Researcher: How does a nanobody grip a patch where nonpolar leucine and proline side chains lie among glutamines and backbone groups that need hydrogen-bond partners? That is the problem on this 4Fe-4S dicluster domain-containing protein from Candidatus Bathyarchaeota archaeon.

The target is: MRITVDLNKCIGCGACELACSQKNDGAFRISKARIRVDKGPETILRDKKFAVYVCHQCENAPCILSCPQGALFKDSTTGIVKVDEDKCIGCSLCVQACPYNAIWIDALKGKAFKCQICDQVQPPCVNICPRNALSIGGGE

The starting nanobody is: DVQLQASGGGSVQAGGSLRLSCVASQNVENFPLLGWYRQVPGSQRERVALIVRELTIYAGSVEGRFTISRDNAKNSIYLQMNNLKPEDSAVYYCRAIDRNSYWGQGTQVTVSS

Here is the predicted structure of the unmutated complex.
Amino acid sequence: MRITVDLNKCIGCGACELACSQKNDGAFRISKARIRVDKGPETILRDKKFAVYVCHQCENAPCILSCPQGALFKDSTTGIVKVDEDKCIGCSLCVQACPYNAIWIDALKGKAFKCQICDQVQPPCVNICPRNALSIGGGE
Amino acid sequence: DVQLQASGGGSVQAGGSLRLSCVASQNVENFPLLGWYRQVPGSQRERVALIVRELTIYAGSVEGRFTISRDNAKNSIYLQMNNLKPEDSAVYYCRAIDRNSYWGQGTQVTVSS
Repeated sequence: MRITVDLNKCIGCGACELACSQKNDGAFRISKARIRVDKGPETILRDKKFAVYVCHQCENAPCILSCPQGALFKDSTTGIVKVDEDKCIGCSLCVQACPYNAIWIDALKGKAFKCQICDQVQPPCVNICPRNALSIGGGE
Repeated sequence: DVQLQASGGGSVQAGGSLRLSCVASQNVENFPLLGWYRQVPGSQRERVALIVRELTIYAGSVEGRFTISRDNAKNSIYLQMNNLKPEDSAVYYCRAIDRNSYWGQGTQVTVSS
């Protein structure tokens, strides 16, 4: 289960980034967002080719395998890949290992953070998208 | 201090194969991440293939055509590149990552149509 993106509907507005950072960090800042929209120069001018980075909730998660501290784990009930901030040392190995570029280090806390689907409780990125480009899907 | 020496690049026609090699000055088992990256002039280096412990990961554009492997006895990592396409032309860099990142010097791959 993951946040699924339909890039054909995305307009690159970034509302999902702001809604995510507000809910999960209390700040309207894209650097705190757990979903990120990359707006290359071409996307503004002609062909709206956006890249959207959000965790794929991998079955065999490279971020878990890379972590020397066991800070990345699958929740035994939901299967959601989560970060235990108490164990995380900020080494960035998970950032390098993620094939989807969807995990980051918080500059202030020095801890890894990523989308955890808001524990499946009303993810604001899905609700705010004006084009309905985001949904909770059966990814794996 | 880790030294990585990449080799095996060259020119090949589309559909051909090449095998890149990278020899490390230290035991490759010591690195949680080992990989190959490539760079076209004017672009950032992009990840091509990565070994994360026992898991291999590939860029979508090369999956099914490229195979990353390692030989711990020879302190080496390899990239077998099959069914090469002109868009695979780039300088290829091997990389070993622990808390630090170590790069090889690069080897040129040129694929002509």

Modeller: The structures and binding effects discussed here may be plausible, but all are computed rather than measured. Numbering is sequential along each chain, not by antibody convention.

In the binder's CDR2, Leu50 meets target Ala97, while Val52, Arg53, Leu55 and Ile57 together cover target Pro62, Leu65, Ser66 and Pro99. Leu33 in CDR1 and Ile97 in CDR3 rest on target Leu93. Binder Arg95 hydrogen-bonds to target Gln96, and framework Arg47 to the target backbone at Gln96, Cys98 and Pro99. This design is our initial reference, the best so far, on which each variant is built.

Researcher: What happens with the binder substitutions Leu33Met and Arg53Ile?

Modeller: Predicted affinity decreases sharply. The original residues contact target Leu93 and Leu65, respectively. The variant has no reliable pose, and the effects of a more flexible methionine and a lost charge cannot be separated.

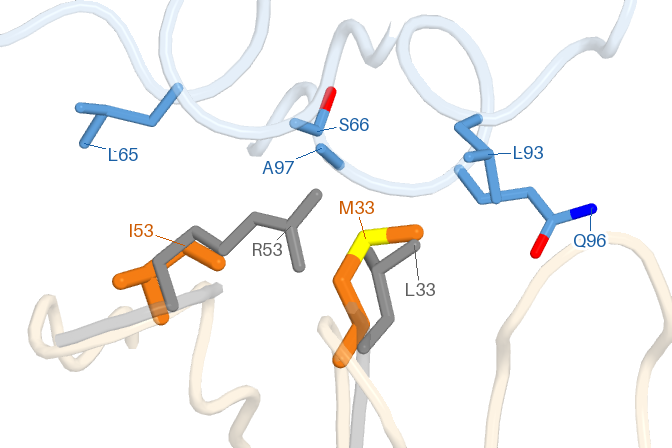
Leu33Met and Arg53Ile near target Leu65 and Leu93, with old side chains gray, new ones orange and target residues blue. In every panel, a dashed line is a polar contact in that particular model; a bond that most other predictions lack is treated as absent in the text.

Researcher: And Val52Ile with Arg95Gly?

Modeller: That pair ranks far worse. Isoleucine adds bulk where valine meets target Leu65 and Ser66, and glycine cannot make arginine's side-chain hydrogen bond to target Gln96. Either could matter, but the new contacts are uncertain.

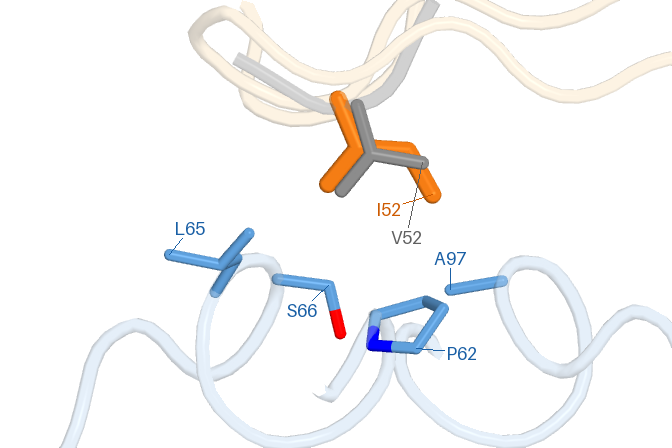
Val52Ile beside target Pro62, Leu65, Ser66 and Ala97.

Researcher: How about Leu33Ala with Ile57Phe?

Modeller: It comes out far behind in the prediction. One substitution shortens the side chain on target Leu93; the other puts a ring where isoleucine meets target Pro62 and Pro99. A gap or crowding is conceivable, though no dependable pose shows either.

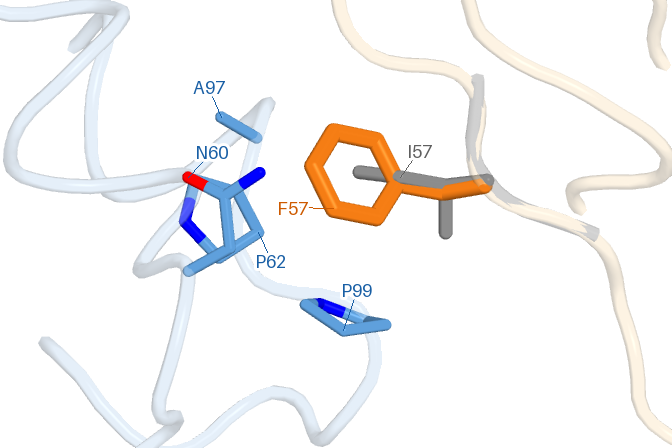
Ile57Phe near target Pro62 and Pro99, with the variant overlaid on the earlier pose.

Researcher: What does Ile57Leu do?

Modeller: It ranks lower. Leucine still lies against target Pro62 and Pro99, so the contacts do not explain the drop. Isoleucine's branching may simply fit those rings better.

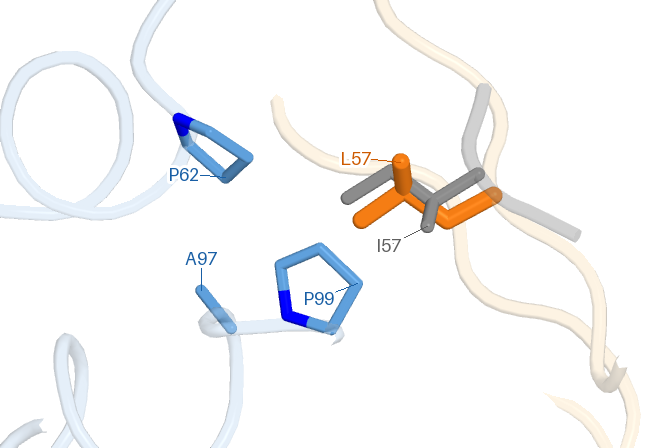
Ile57Leu beside target Pro62, Ala97 and Pro99.

Researcher: What about Leu33Phe and Leu55Phe together?

Modeller: They are expected to hurt greatly. Binder Leu33 sits on target Leu93, and binder Leu55 on target Pro62 and Leu65. Rigid rings may fit less well despite being nonpolar, but the variant cannot be placed with confidence.

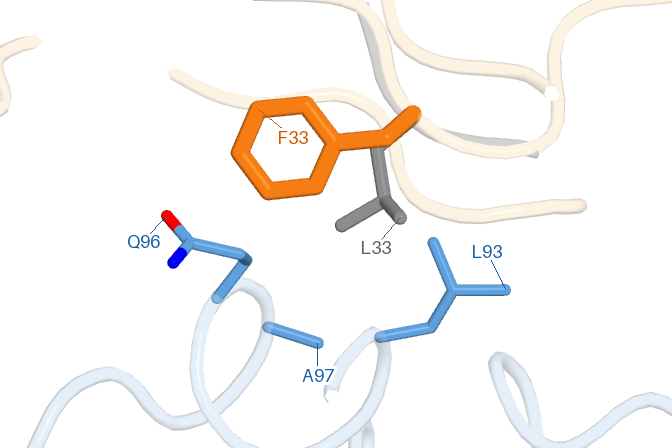
Leu33Phe near target Leu93, Gln96 and Ala97, with the variant overlaid on the earlier pose.

Researcher: And Leu55Trp alone?

Modeller: It ranks far lower. No trustworthy pose emerges, so I can only infer that tryptophan is too large for leucine's place against target Pro62 and Leu65.

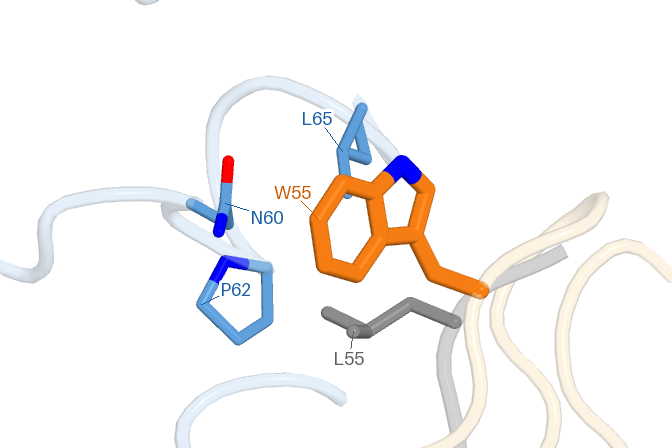
Leu55Trp beside target Asn60, Pro62 and Leu65.

Researcher: How does Val52Tyr fare?

Modeller: Predicted affinity decreases steeply. Valine's spot against target Leu65 and Ser66 may lack room for a phenol ring, although tyrosine's contacts remain unresolved.

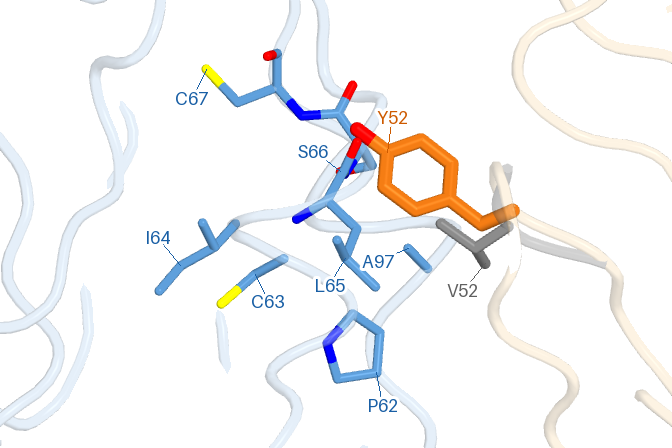
Val52Tyr near target Pro62, Leu65 and Ser66, with the variant overlaid on the earlier pose.

Researcher: What about Asp98Thr in CDR3?

Modeller: It ranks worse. The aspartate only grazes target Leu93, and the variant's placement is uncertain, so the contacts offer no explanation.

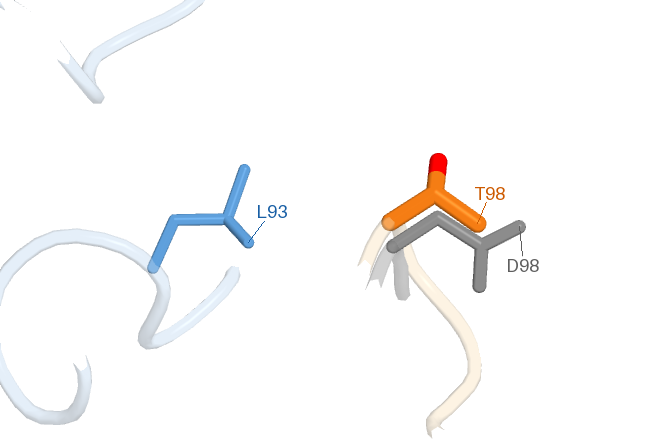
Asp98Thr beside target Leu93.

Researcher: And Val52Leu with Leu55Ser?

Modeller: This variant falls far behind in the prediction. Leucine lengthens the side chain facing target Leu65 and Ser66, while serine offers little nonpolar surface to target Pro62 and Leu65. Both could disturb packing, but there is no reliable pose to check.

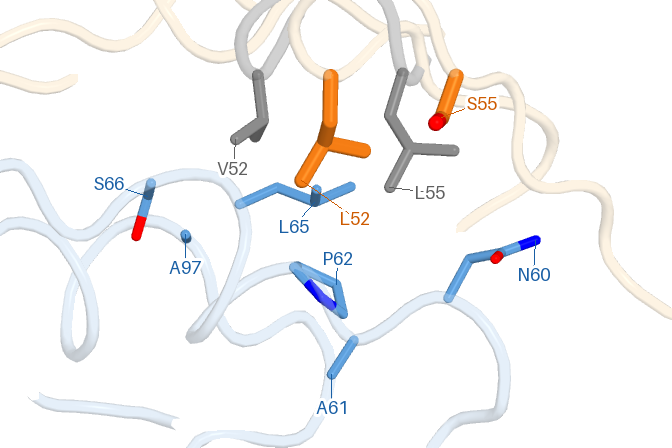
Val52Leu and Leu55Ser near target Pro62, Leu65 and Ser66.

Researcher: What does Leu33Ala do by itself?

Modeller: It ranks far worse, even without Ile57Phe. The pose is uncertain, but a methyl group probably cannot replace leucine's contact with target Leu93.

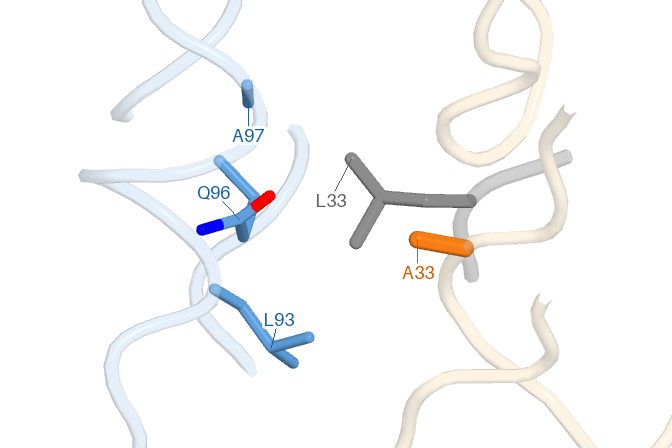
Leu33Ala beside target Leu93, Gln96 and Ala97.

Researcher: How about Leu50Ile with Arg95Thr?

Modeller: The pair is expected to hurt badly. Branching shifts next to target Ala97, and threonine is probably too short for arginine's hydrogen bond to target Gln96. The new contacts are unclear, and neither substitution can be singled out.

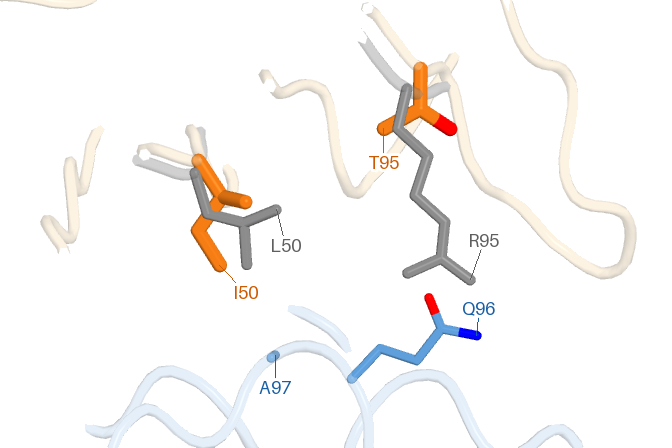
Leu50Ile and Arg95Thr near target Gln96 and Ala97.

Researcher: And Ile97Gly?

Modeller: Predicted affinity increases, and this variant becomes the reference. Isoleucine presses on target Leu93 and Gln96, whereas glycine only brushes Leu93. Elsewhere, binder Pro32 gains contact with target Ser66, and framework Tyr37 and Arg47 gain hydrogen bonds to target Gln96 and Asn101, respectively. Removing the side chain seems to let the rest of the binder settle more favorably.

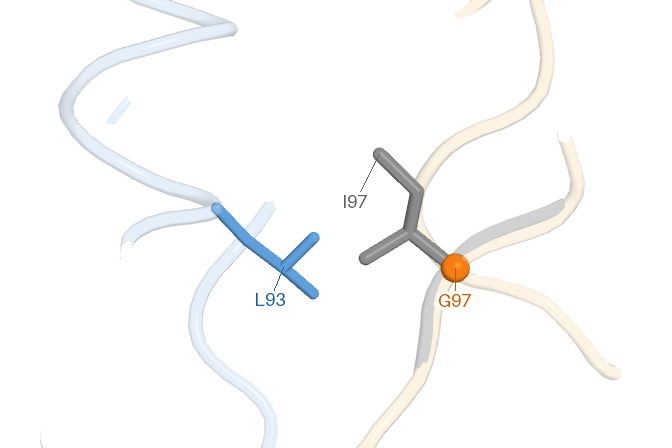
Ile97Gly near target Leu93, with the old binder overlaid on the new pose.

Researcher: On that reference, what does Arg99Leu in CDR3 do?

Modeller: It ranks lower. Arginine lies along target Pro68 and Ile89 and hydrogen-bonds to target Gln69. Leucine touches the same residues without the bond, suggesting that the polar, charged tip contributes.

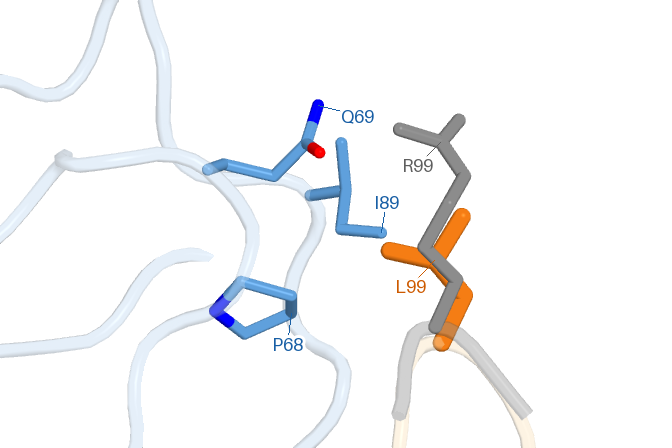
Arg99Leu beside target Pro68, Gln69 and Ile89.

Researcher: What about Leu33Asn?

Modeller: Predicted affinity decreases greatly. Asparagine keeps contact with target Leu93 and adds a hydrogen bond to its backbone, and binder Leu50 gains contact with target Ala97. However, binder Tyr37 loses its bond to target Gln96. Burying an amide strips away its water, a cost the new bond may not repay.

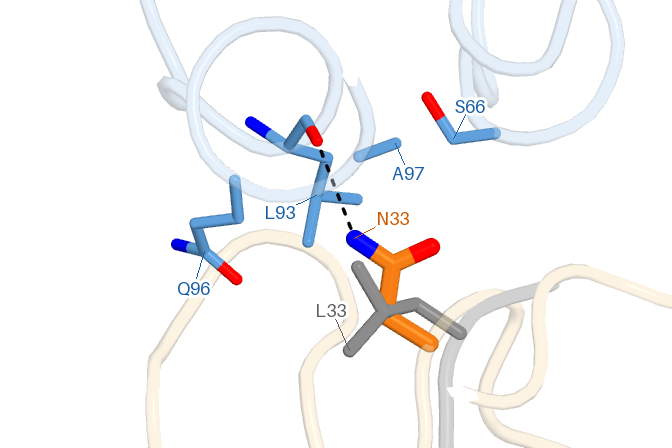
Leu33Asn near target Ser66, Leu93, Gln96 and Ala97.

Researcher: And Val28Ile with Arg95Lys?

Modeller: The pair comes out ahead in the prediction and joins Gly97 in the reference. Binder position 28, in CDR1, has no persistent target contact before or after. Lysine keeps the positive charge and, like arginine in the preceding reference, only skims target Leu93 and Gln96. The contacts do not explain the gain, and neither substitution can take sole credit.

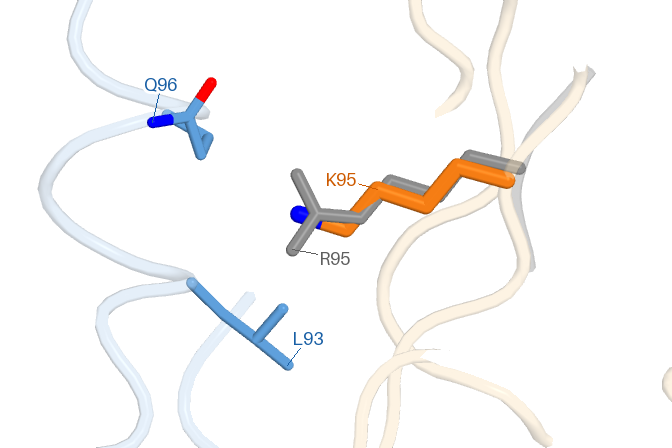
Arg95Lys beside target Leu93 and Gln96.

Researcher: How do Leu55Phe and Asp98Gly fare?

Modeller: Together they rank far worse. Phenylalanine retains target Asn60 and Leu65 but loses Pro62, while glycine, like aspartate, makes only glancing contacts. Binder Val52 loses target Ala97 and binder Arg99 loses target Ile89, although binder Lys95 gains a hydrogen bond to target Gln96. An ill-fitting ring or a looser CDR3 could be responsible.

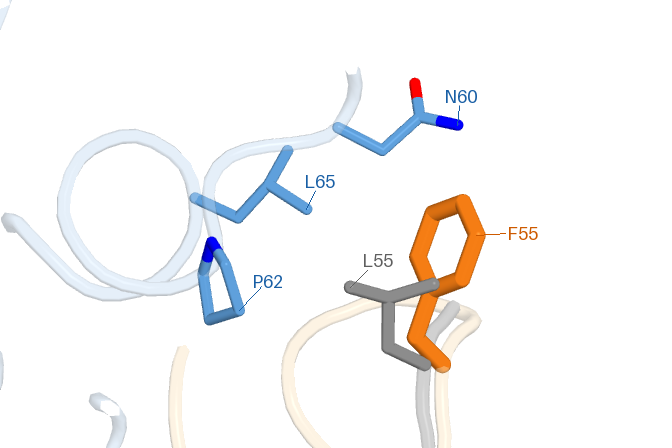
Leu55Phe beside target Asn60, Pro62 and Leu65.

Researcher: What about Gly97Ile, restoring the starting residue?

Modeller: It ranks far lower. Isoleucine again rests on target Leu93 and Gln96, and binder Pro32, Leu33 and Lys95 gain contacts with that patch. Yet Pro32 leaves target Ser66, and target Gln96 loses its hydrogen bond from binder Tyr37 and its packing with binder Arg47. This supports the inference that bulk here obstructs a better overall fit.

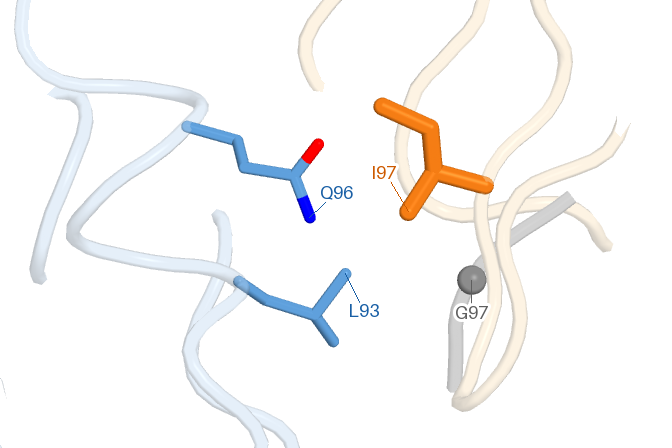
Gly97Ile beside target Leu93 and Gln96.

Researcher: And Leu50Phe?

Modeller: It is expected to hurt severely. In the reference, leucine lightly touches target Gln96 and Ala97; the ring sits against target Ala97 and Pro99. Binder Leu33 trades target Leu93 for Ala97, and binder Ile57 gains target Pro99. Target Gln96 again loses the Tyr37 bond and Arg47 packing, so the ring may wedge the binder out of position.

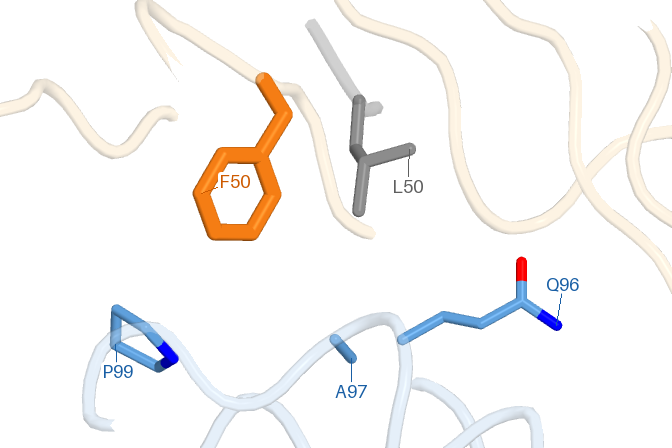
Leu50Phe beside target Gln96, Ala97 and Pro99.

Researcher: Which design is best overall?

Modeller: The one carrying Val28Ile, Arg95Lys and Ile97Gly. It ranks far higher than the start, with moderate confidence in its predicted interface.

Its sequence is: DVQLQASGGGSVQAGGSLRLSCVASQNIENFPLLGWYRQVPGSQRERVALIVRELTIYAGSVEGRFTISRDNAKNSIYLQMNNLKPEDSAVYYCKAGDRNSYWGQGTQVTVSS

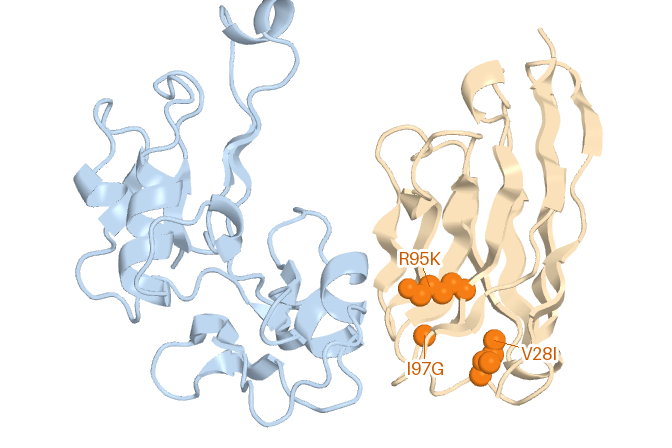
The final complex, with the target pale blue, the binder pale orange and side chains that differ from the start as orange spheres.

Researcher: What does this target want from a binder?

Modeller: The predictions favor aliphatic side chains of particular sizes: binder Leu33 on target Leu93, and binder Val52, Leu55 and Ile57 around target Pro62 and Leu65, with binder Pro32 on target Ser66. Hydrogen-bonding side chains complete the fit. Binder Tyr37 bonds to target Gln96, binder Arg47 to target Asn101 and the backbone of Gln96 and Cys98, and binder Arg53 to the backbone of target Leu65. Arginine is preferred to leucine at binder position 99, against target Pro68, Gln69 and Ile89, though its hydrogen bond is absent from the final model.

They also favor glycine over isoleucine at binder position 97, and Ile28 with Lys95 as a pair. They argue against aromatic rings at binder positions 50, 52 and 55, and against a small or polar residue at 33. On this surface, an added local contact is best judged by what the rest of the interface gives up for it.